# Mutating an antibody against a HIT domain-containing protein

The target is a HIT domain-containing protein from Spongiibacter: MSDCIFCQIVAGQLPCHEVYRDDQLLCFMDIAPASNGHCLIIPHEHHDDIFTMSDTLLAAVNQFAGRLAPILKAHCQADGIGVHQLNGAAAGQTVFHYHMHLIPAYPGQSIQIHGRAQGDPQQLADNATALREALATGN

The starting binder is an antibody Fv: VH: QITLKESGPTLVKPTQTLTLTCTFSGFSLSKVGVGVSWIRQPPGKALEWLASIFRKDGNSNNPSLKSRLTVTKDTSKNQVVLTMTNMDPVDTATYYCARTESKFDGGNGFDVWGQGTLVTVSS VL: DIQMTQSPSSLSTSVGDRVTITCRASQGIDNFVAWYQQKPGKAPKLLIYAASSLQSGVASRFSGSGSGTDFTFTISSLQPEDVATYFCQQVYDGTWTFGQGTKLEIK

Here is the predicted structure of the unmutated complex.
């Protein structure tokens, strides 16, 4: 069995609050969010980090991020969206399956990549539903 | 219509290896997020998850039984096979196979079950 | 290991009564809980997933609530066909642990 938590989520062994899924990508709510609405975008295919990602897969991740970011910003009434990734333990990576963070940002609030507390399950579920519905309607 | 059916021996002797086959229709294990699981229930007792298999190879086995369990699949036949070694009378139970499908609103349950097959382990 | 402690172990009540069954997880499991009904001699049937989402084809008198560690399953008005054993299940950590069950009977 794979030890990668993100591979297990992709496979269906572990649950998530899913925002979006296609043949290449999965997007879901971070359960220990740095701010309300914090999402993760991951490929189905396991890559430890950016250094083995194909150009095509990197493009898919970034294109989806560009599509999701304005929707997330509007949903969370955010002033910006921080787009982050960490590649390698020296850079602060702790889950070794390539992932991109989208984190709603507000004036005067710092972004911490590693959330410290579990989010409210109802809020996580509501966020995922709202974002999923907005993506389906092209909002 | 989605169906699953368990088949295999109904009586095995202690120390023997049990092999059960789950034959299913109406869905495919080639779809990401879809899995087949084995669950057992001793007479009058609680359900116990045994193992799961998904599109990508790699078993997920109950840690308490890990060394005894192997799950394999034949996607062309829509079959999943459970092998359980060193059977003991305490393993007497009804064995079910069931489908799991990832849901966007979280919480994957076992949404379709086979009818189950009783396996008795006795001399 | 995540333990699911279900209460009560058995319950006898009247048709039309409200039935409440609880399940407590040994750690926080978000809303990743399922509820099943099992009639004698039959396989379990999924009723509720994600703590409160009703499975397709399941009667609206069944409901679930809760998050974190404490979860509740409710039958709003008990019907004769609801005589069964009910199980909760955590689906949080990939080990799919079931509660020990609640046997529901009509007195």

The site centres on the target's helical Val10 and Ala11 and the loop from Gly12 to Glu18, with Pro121 and Arg132 contributing from later in the sequence. Antibody residues are marked heavy or light, and unmarked residues belong to the target. Numbering is sequential along each chain.

All structures and effects described here come from computational prediction, not measurement. Each mutant is built on and compared with the reference, the best design so far.

## 1. Heavy G58I

Problem: What happens when this CDR-H2 glycine gains a branched hydrocarbon side chain?

Solution: The mutant is a better predicted binder and becomes the reference. Heavy Gly58 has no steady partner, whereas isoleucine rests against Cys7 and Ala11, and heavy Val32 also gains contact with His44. Covering a nonpolar patch of helix probably explains the benefit.

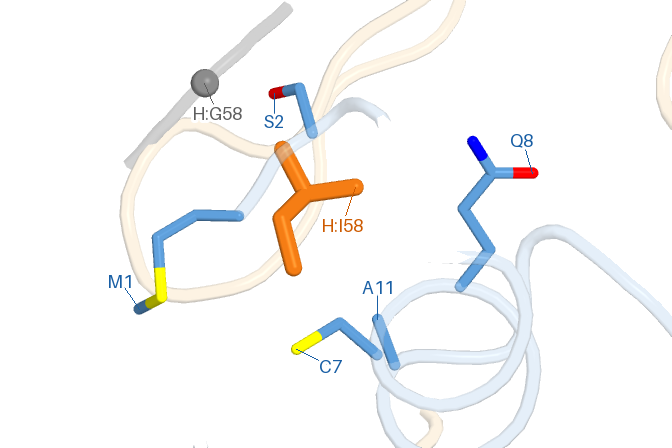
Heavy G58I near target Cys7 and Ala11, with the old side chain gray, the new one orange and target residues blue. Only one of the repeated predictions is pictured each time, with dashes for its possible hydrogen bonds; the text counts only contacts that most of the models share.

## 2. Light F32Y

Problem: How does adding a hydroxyl to this CDR-L1 ring affect the design?

Solution: It is predicted to be very damaging, so the reference stands. Light Phe32 lies against Pro15, Cys16 and His17. Tyrosine adds a hydrogen bond to His17 but loses Cys16, while heavy Asn108 loses its packing against Pro15. The hydroxyl may unseat a closely fitted ring.

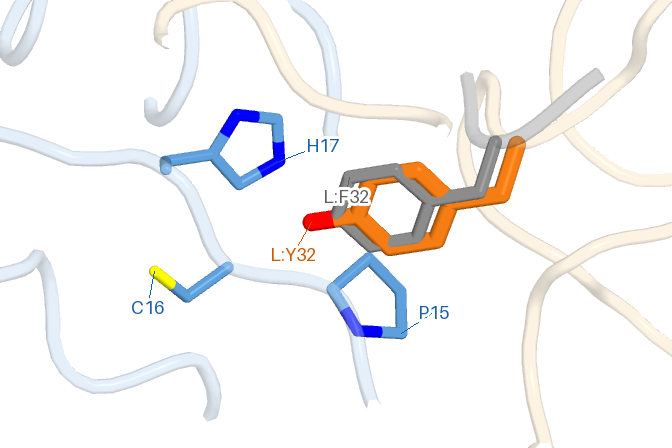
Light F32Y with target Pro15, Cys16 and His17.

## 3. Heavy G33W/S102E

Problem: What follows from placing tryptophan in CDR-H1 and glutamate in CDR-H3?

Solution: This much poorer predicted binder is discarded. In the reference, heavy Gly33 forms backbone hydrogen bonds with Val10 and Ala11, and heavy Ser102 grazes Gly12 and Arg21. The mutant cannot be placed reliably, so its contacts offer no explanation. Crowding by tryptophan is plausible, but neither mutation is tested alone.

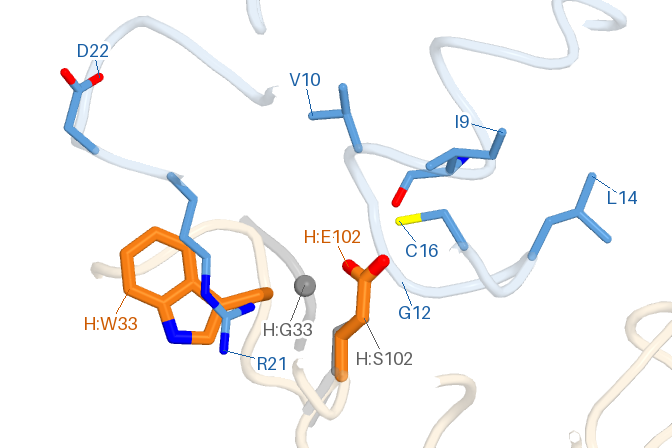
Heavy G33W/S102E with target Val10, Gly12 and Arg21.

## 4. Light D30N

Problem: What is the effect of exchanging this CDR-L1 acid for its amide?

Solution: The exchange is predicted to be highly damaging and is dropped. Like aspartate, asparagine hydrogen-bonds to His17 and touches Pro121, but its other packing moves from His17 to Ile31. The hydrogen bond alone seems insufficient, and the negative charge or the fit against histidine may matter.

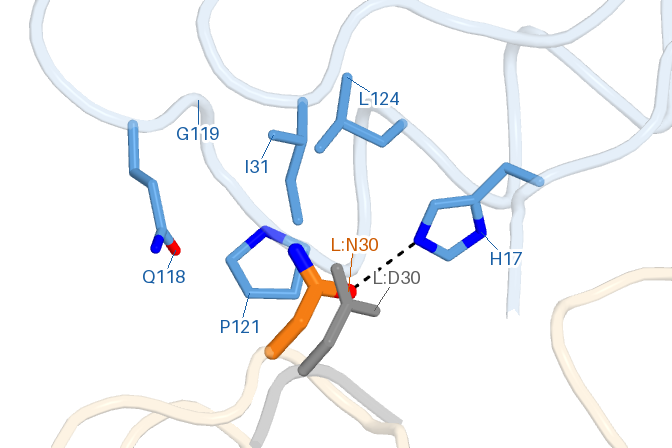
Light D30N with target His17, Ile31 and Pro121.

## 5. Heavy R55F/D105N

Problem: How does the design fare when CDR-H2 and CDR-H3 each lose a charge?

Solution: It is a better predicted binder, and both mutations enter the reference. Heavy Arg55 only brushes Val10 and His44, while phenylalanine settles against Val10 and Ala11, nonpolar partners suited to a ring. Heavy position 105 trades a faint contact with Arg132 for one with Cys16. Elsewhere, heavy Ile58 gains Met1 and Ser2, and heavy Ser60 loses its hydrogen bond to Gln13. This pair alone cannot show which mutation helps.

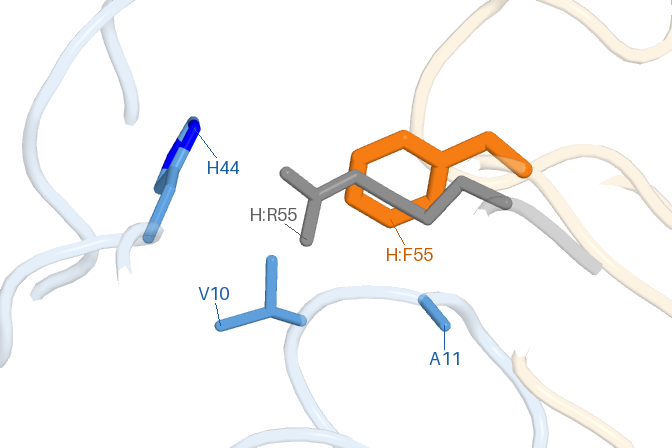
Heavy R55F with target Val10, Ala11 and His44.

## 6. Heavy F54H/light F32T

Problem: What if polar residues replace phenylalanines in CDR-H2 and CDR-L1?

Solution: The result is a far poorer predicted binder, leaving the reference unchanged. Heavy His54 adds hydrogen bonds to Gln13 and the Ala11 backbone but gives up phenylalanine's contact with Gly12. Light Thr32 keeps Pro15 and loses Cys16 and His17. The new bonds apparently cannot repay the lost packing, though either mutation could be responsible.

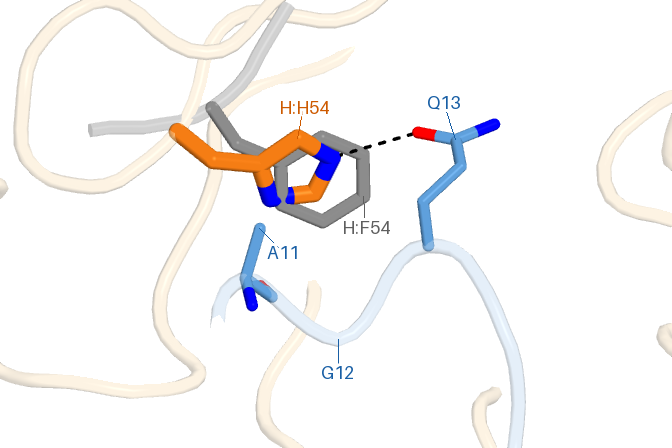
Heavy F54H with target Ala11, Gly12 and Gln13.

## 7. Heavy F55M/D57W

Problem: What comes of removing one aromatic side chain from CDR-H2 and adding another nearby?

Solution: The pair is predicted to be damaging and is not kept. Flexible heavy Met55 fails to hold the ring's contacts with Val10 and Ala11, and heavy Trp57, like the aspartate before it, merely skims Ser2. The likely cost is uncovering the helix with no new packing in return.

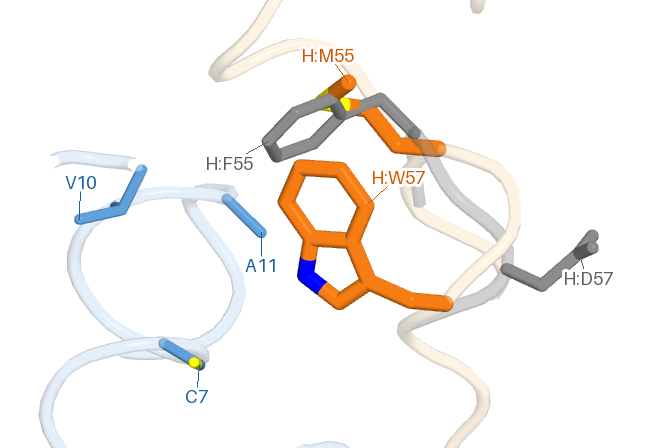
Heavy F55M/D57W with target Cys7, Val10 and Ala11.

## 8. Heavy F54Y/N108L

Problem: How do an added hydroxyl in CDR-H2 and a leucine in CDR-H3 perform?

Solution: Together they are predicted to be advantageous, giving a new reference. Heavy Tyr54 retains the ring's packing against Ala11, Gly12 and Gln13 and adds hydrogen bonds to Gln13 and the Gly12 backbone. Heavy Leu108 replaces asparagine's hydrogen bonds to the Gly12 and Leu14 backbones with packing against those residues, and still touches Pro15. Either mutation may improve the fit to the loop. Meanwhile, the backbone bond with Glu18 passes from heavy Phe104 to heavy Asn105.

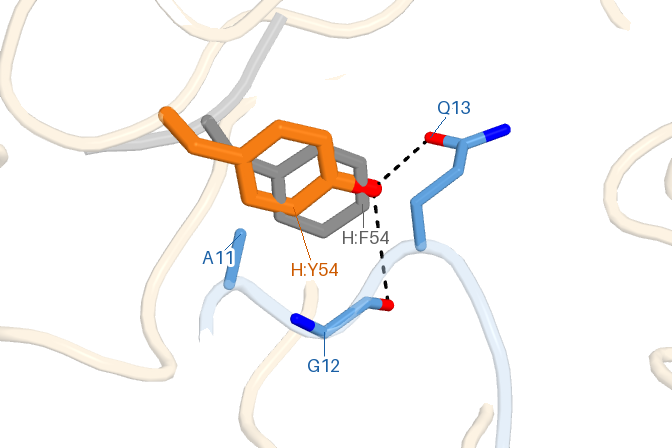
Heavy F54Y with target Ala11, Gly12 and Gln13.

## 9. Heavy K103H/light F32M

Problem: What do histidine in CDR-H3 and methionine in CDR-L1 bring?

Solution: They make a much poorer predicted binder, and the reference stays. Heavy His103 loses lysine's marginal contact with Glu18, and light Met32 keeps Pro15 without Cys16 or His17. The antibody shifts on the target, and heavy Asn105 loses its bond with Glu18. Hydrophobicity alone may not replace the light-chain ring, although the paired mutation clouds that inference.

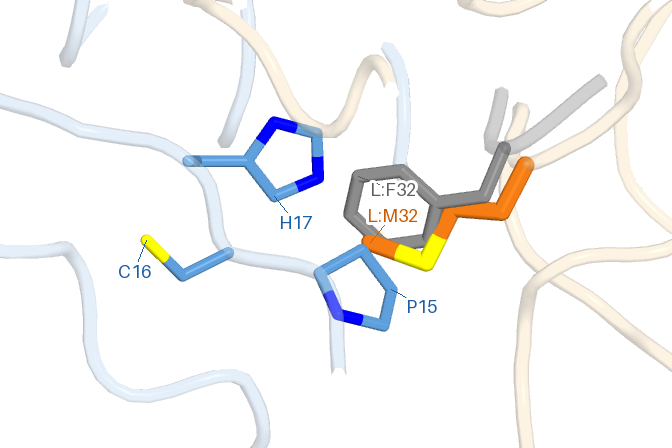
Light F32M with target Pro15, Cys16 and His17.

## 10. Light D30T

Problem: How does threonine compare with aspartate in CDR-L1?

Solution: Threonine is predicted to be severely damaging and is rejected. It touches Pro121 but neither packs against nor hydrogen-bonds to His17, and heavy Asn105 loses its Glu18 bond. Together with mutant 4, this suggests that His17 favors a carboxylate neighbour.

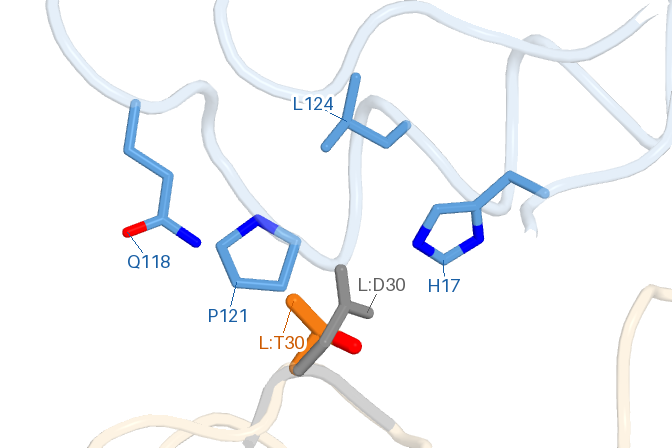
Light D30T with target His17 and Pro121.

## 11. Heavy S60Y/N105S

Problem: What results from enlarging a CDR-H2 side chain while shrinking one in CDR-H3?

Solution: The mutant is a poorer predicted binder and is set aside. Heavy Tyr60 keeps serine's Gln13 contact, reaches Gln8 and hydrogen-bonds to the Ser2 backbone. However, heavy Ser105 lacks the backbone bond with Glu18, heavy Gly106 and heavy Asn59 lose theirs with Cys16 and Ser2 respectively, and heavy Ile58 leaves Ala11. These losses seem to outweigh the gains.

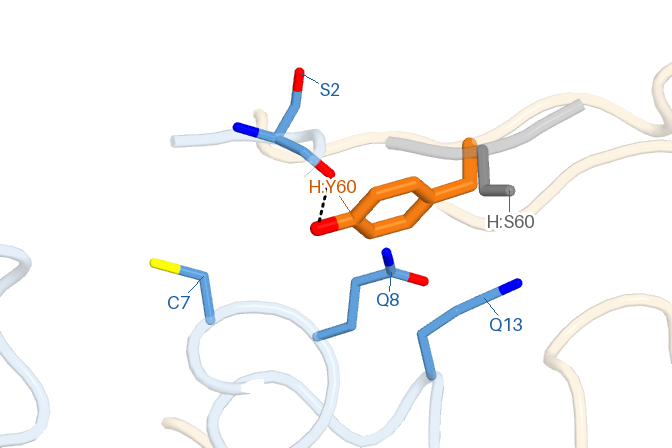
Heavy S60Y with target Ser2, Gln8 and Gln13.

## 12. Light F32Y

Problem: How does this CDR-L1 tyrosine behave alongside the current heavy chain?

Solution: It again yields a far poorer predicted binder, so phenylalanine stays. Tyrosine gains the His17 hydrogen bond and loses Cys16 as before, and here heavy Asn105 loses its Glu18 bond. The repeat in a different background points to a local misfit.

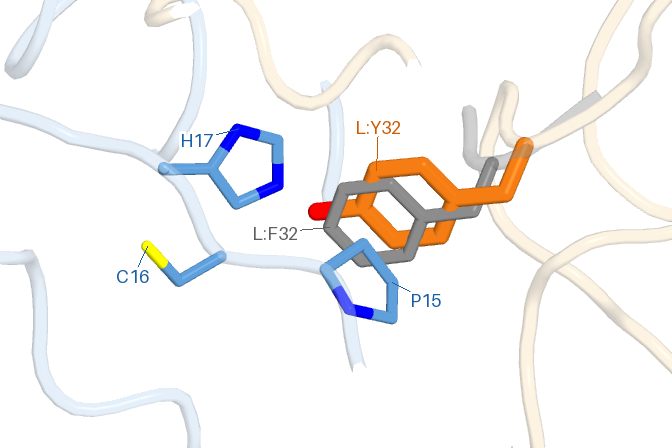
Light F32Y with target Pro15, Cys16 and His17.

## 13. Heavy N105D

Problem: What happens when this CDR-H3 position returns to aspartate?

Solution: The reversal is predicted to be tolerated, with essentially no change, and the reference keeps asparagine. Both residues bond to Glu18 backbone to backbone, which may explain why charge matters little. This suggests that heavy R55F drives the gain in mutant 5, although the background now differs.

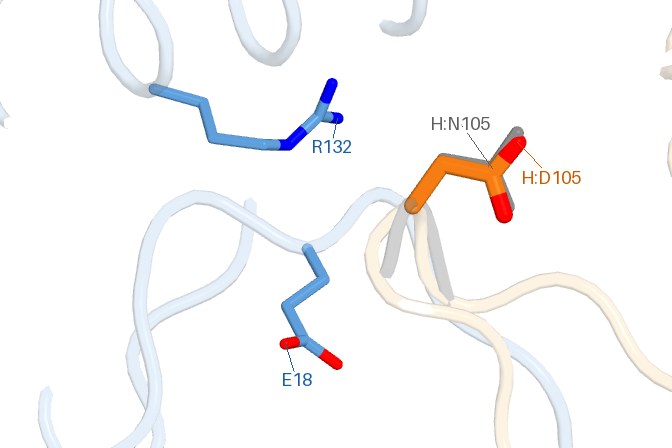
Heavy N105D with target Glu18 and Arg132.

## 14. Heavy Y54N/light D30Y

Problem: What if CDR-H2 gives up a tyrosine and CDR-L1 acquires one?

Solution: The combination is predicted to be very damaging and is dropped. Heavy Asn54 touches only Ala11, losing both packing and hydrogen bonds at Gly12 and Gln13. Light Tyr30 lies against Ile31, Gln118, Pro121 and Leu124 and hydrogen-bonds to Gln118 and the Ile31 backbone, but abandons His17. Contacts elsewhere apparently cannot replace those on the central loop.

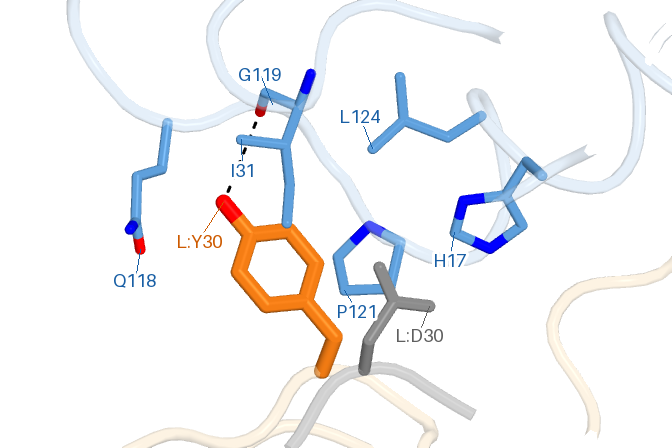
Light D30Y with target His17, Ile31, Gln118, Pro121 and Leu124.

## 15. Heavy D57L/S102Y

Problem: How do leucine in CDR-H2 and tyrosine in CDR-H3 affect the design?

Solution: It becomes a poorer predicted binder, and the reference holds. Heavy Leu57 loses aspartate's glancing contact with Ser2. Heavy Ser102 sits lightly against Ile9 through Gly12 and Arg21, whereas tyrosine packs against Glu18 and Arg21 and hydrogen-bonds to Glu18. These contacts do not explain the decline.

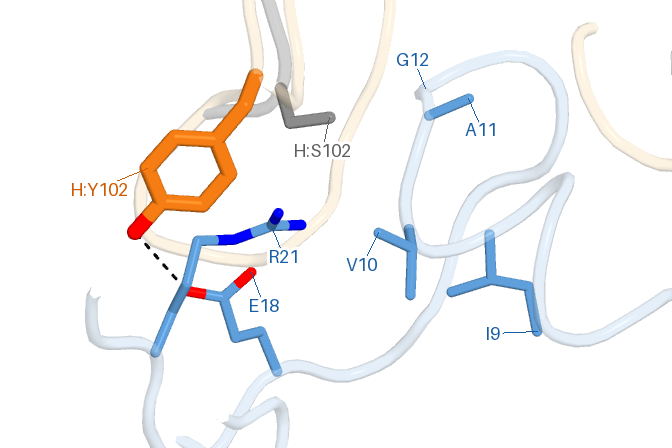
Heavy S102Y with target Ile9 through Gly12, Glu18 and Arg21.

## What this target wants

The best design is mutant 8, a far better predicted binder than the start, carrying heavy F54Y/R55F/G58I/D105N/N108L: VH: QITLKESGPTLVKPTQTLTLTCTFSGFSLSKVGVGVSWIRQPPGKALEWLASIYFKDINSNNPSLKSRLTVTKDTSKNQVVLTMTNMDPVDTATYYCARTESKFNGGLGFDVWGQGTLVTVSS VL: DIQMTQSPSSLSTSVGDRVTITCRASQGIDNFVAWYQQKPGKAPKLLIYAASSLQSGVASRFSGSGSGTDFTFTISSLQPEDVATYFCQQVYDGTWTFGQGTKLEIK

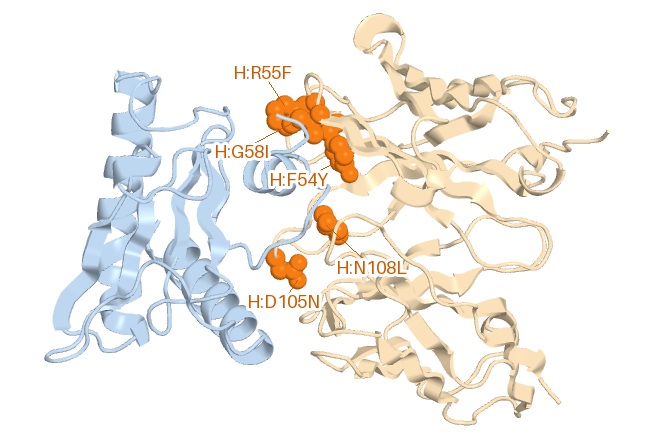
The final complex, with the target pale blue, the binder pale orange and side chains that differ from the start as orange spheres.

The predictions favor nonpolar cover for the helix at Val10 and Ala11, supplied by heavy Phe55 and heavy Ile58. From Gly12 to Pro15, they favor the pairing of heavy Tyr54, a ring that also hydrogen-bonds, with aliphatic heavy Leu108. Around His17, they prefer the plain ring of light Phe32 and the carboxylate of light Asp30, and every mutant altering either is a much poorer predicted binder. Heavy positions 105 and 106 hold the loop through their backbones, and the former accepts asparagine or aspartate.

The predictions discourage removing the rings at heavy 54 and 55 or adding bulky residues at heavy 33, 57, 60 and 102, though that evidence comes only from paired mutations. They also warn against gaining a hydrogen bond at the expense of packing against Cys16 and His17.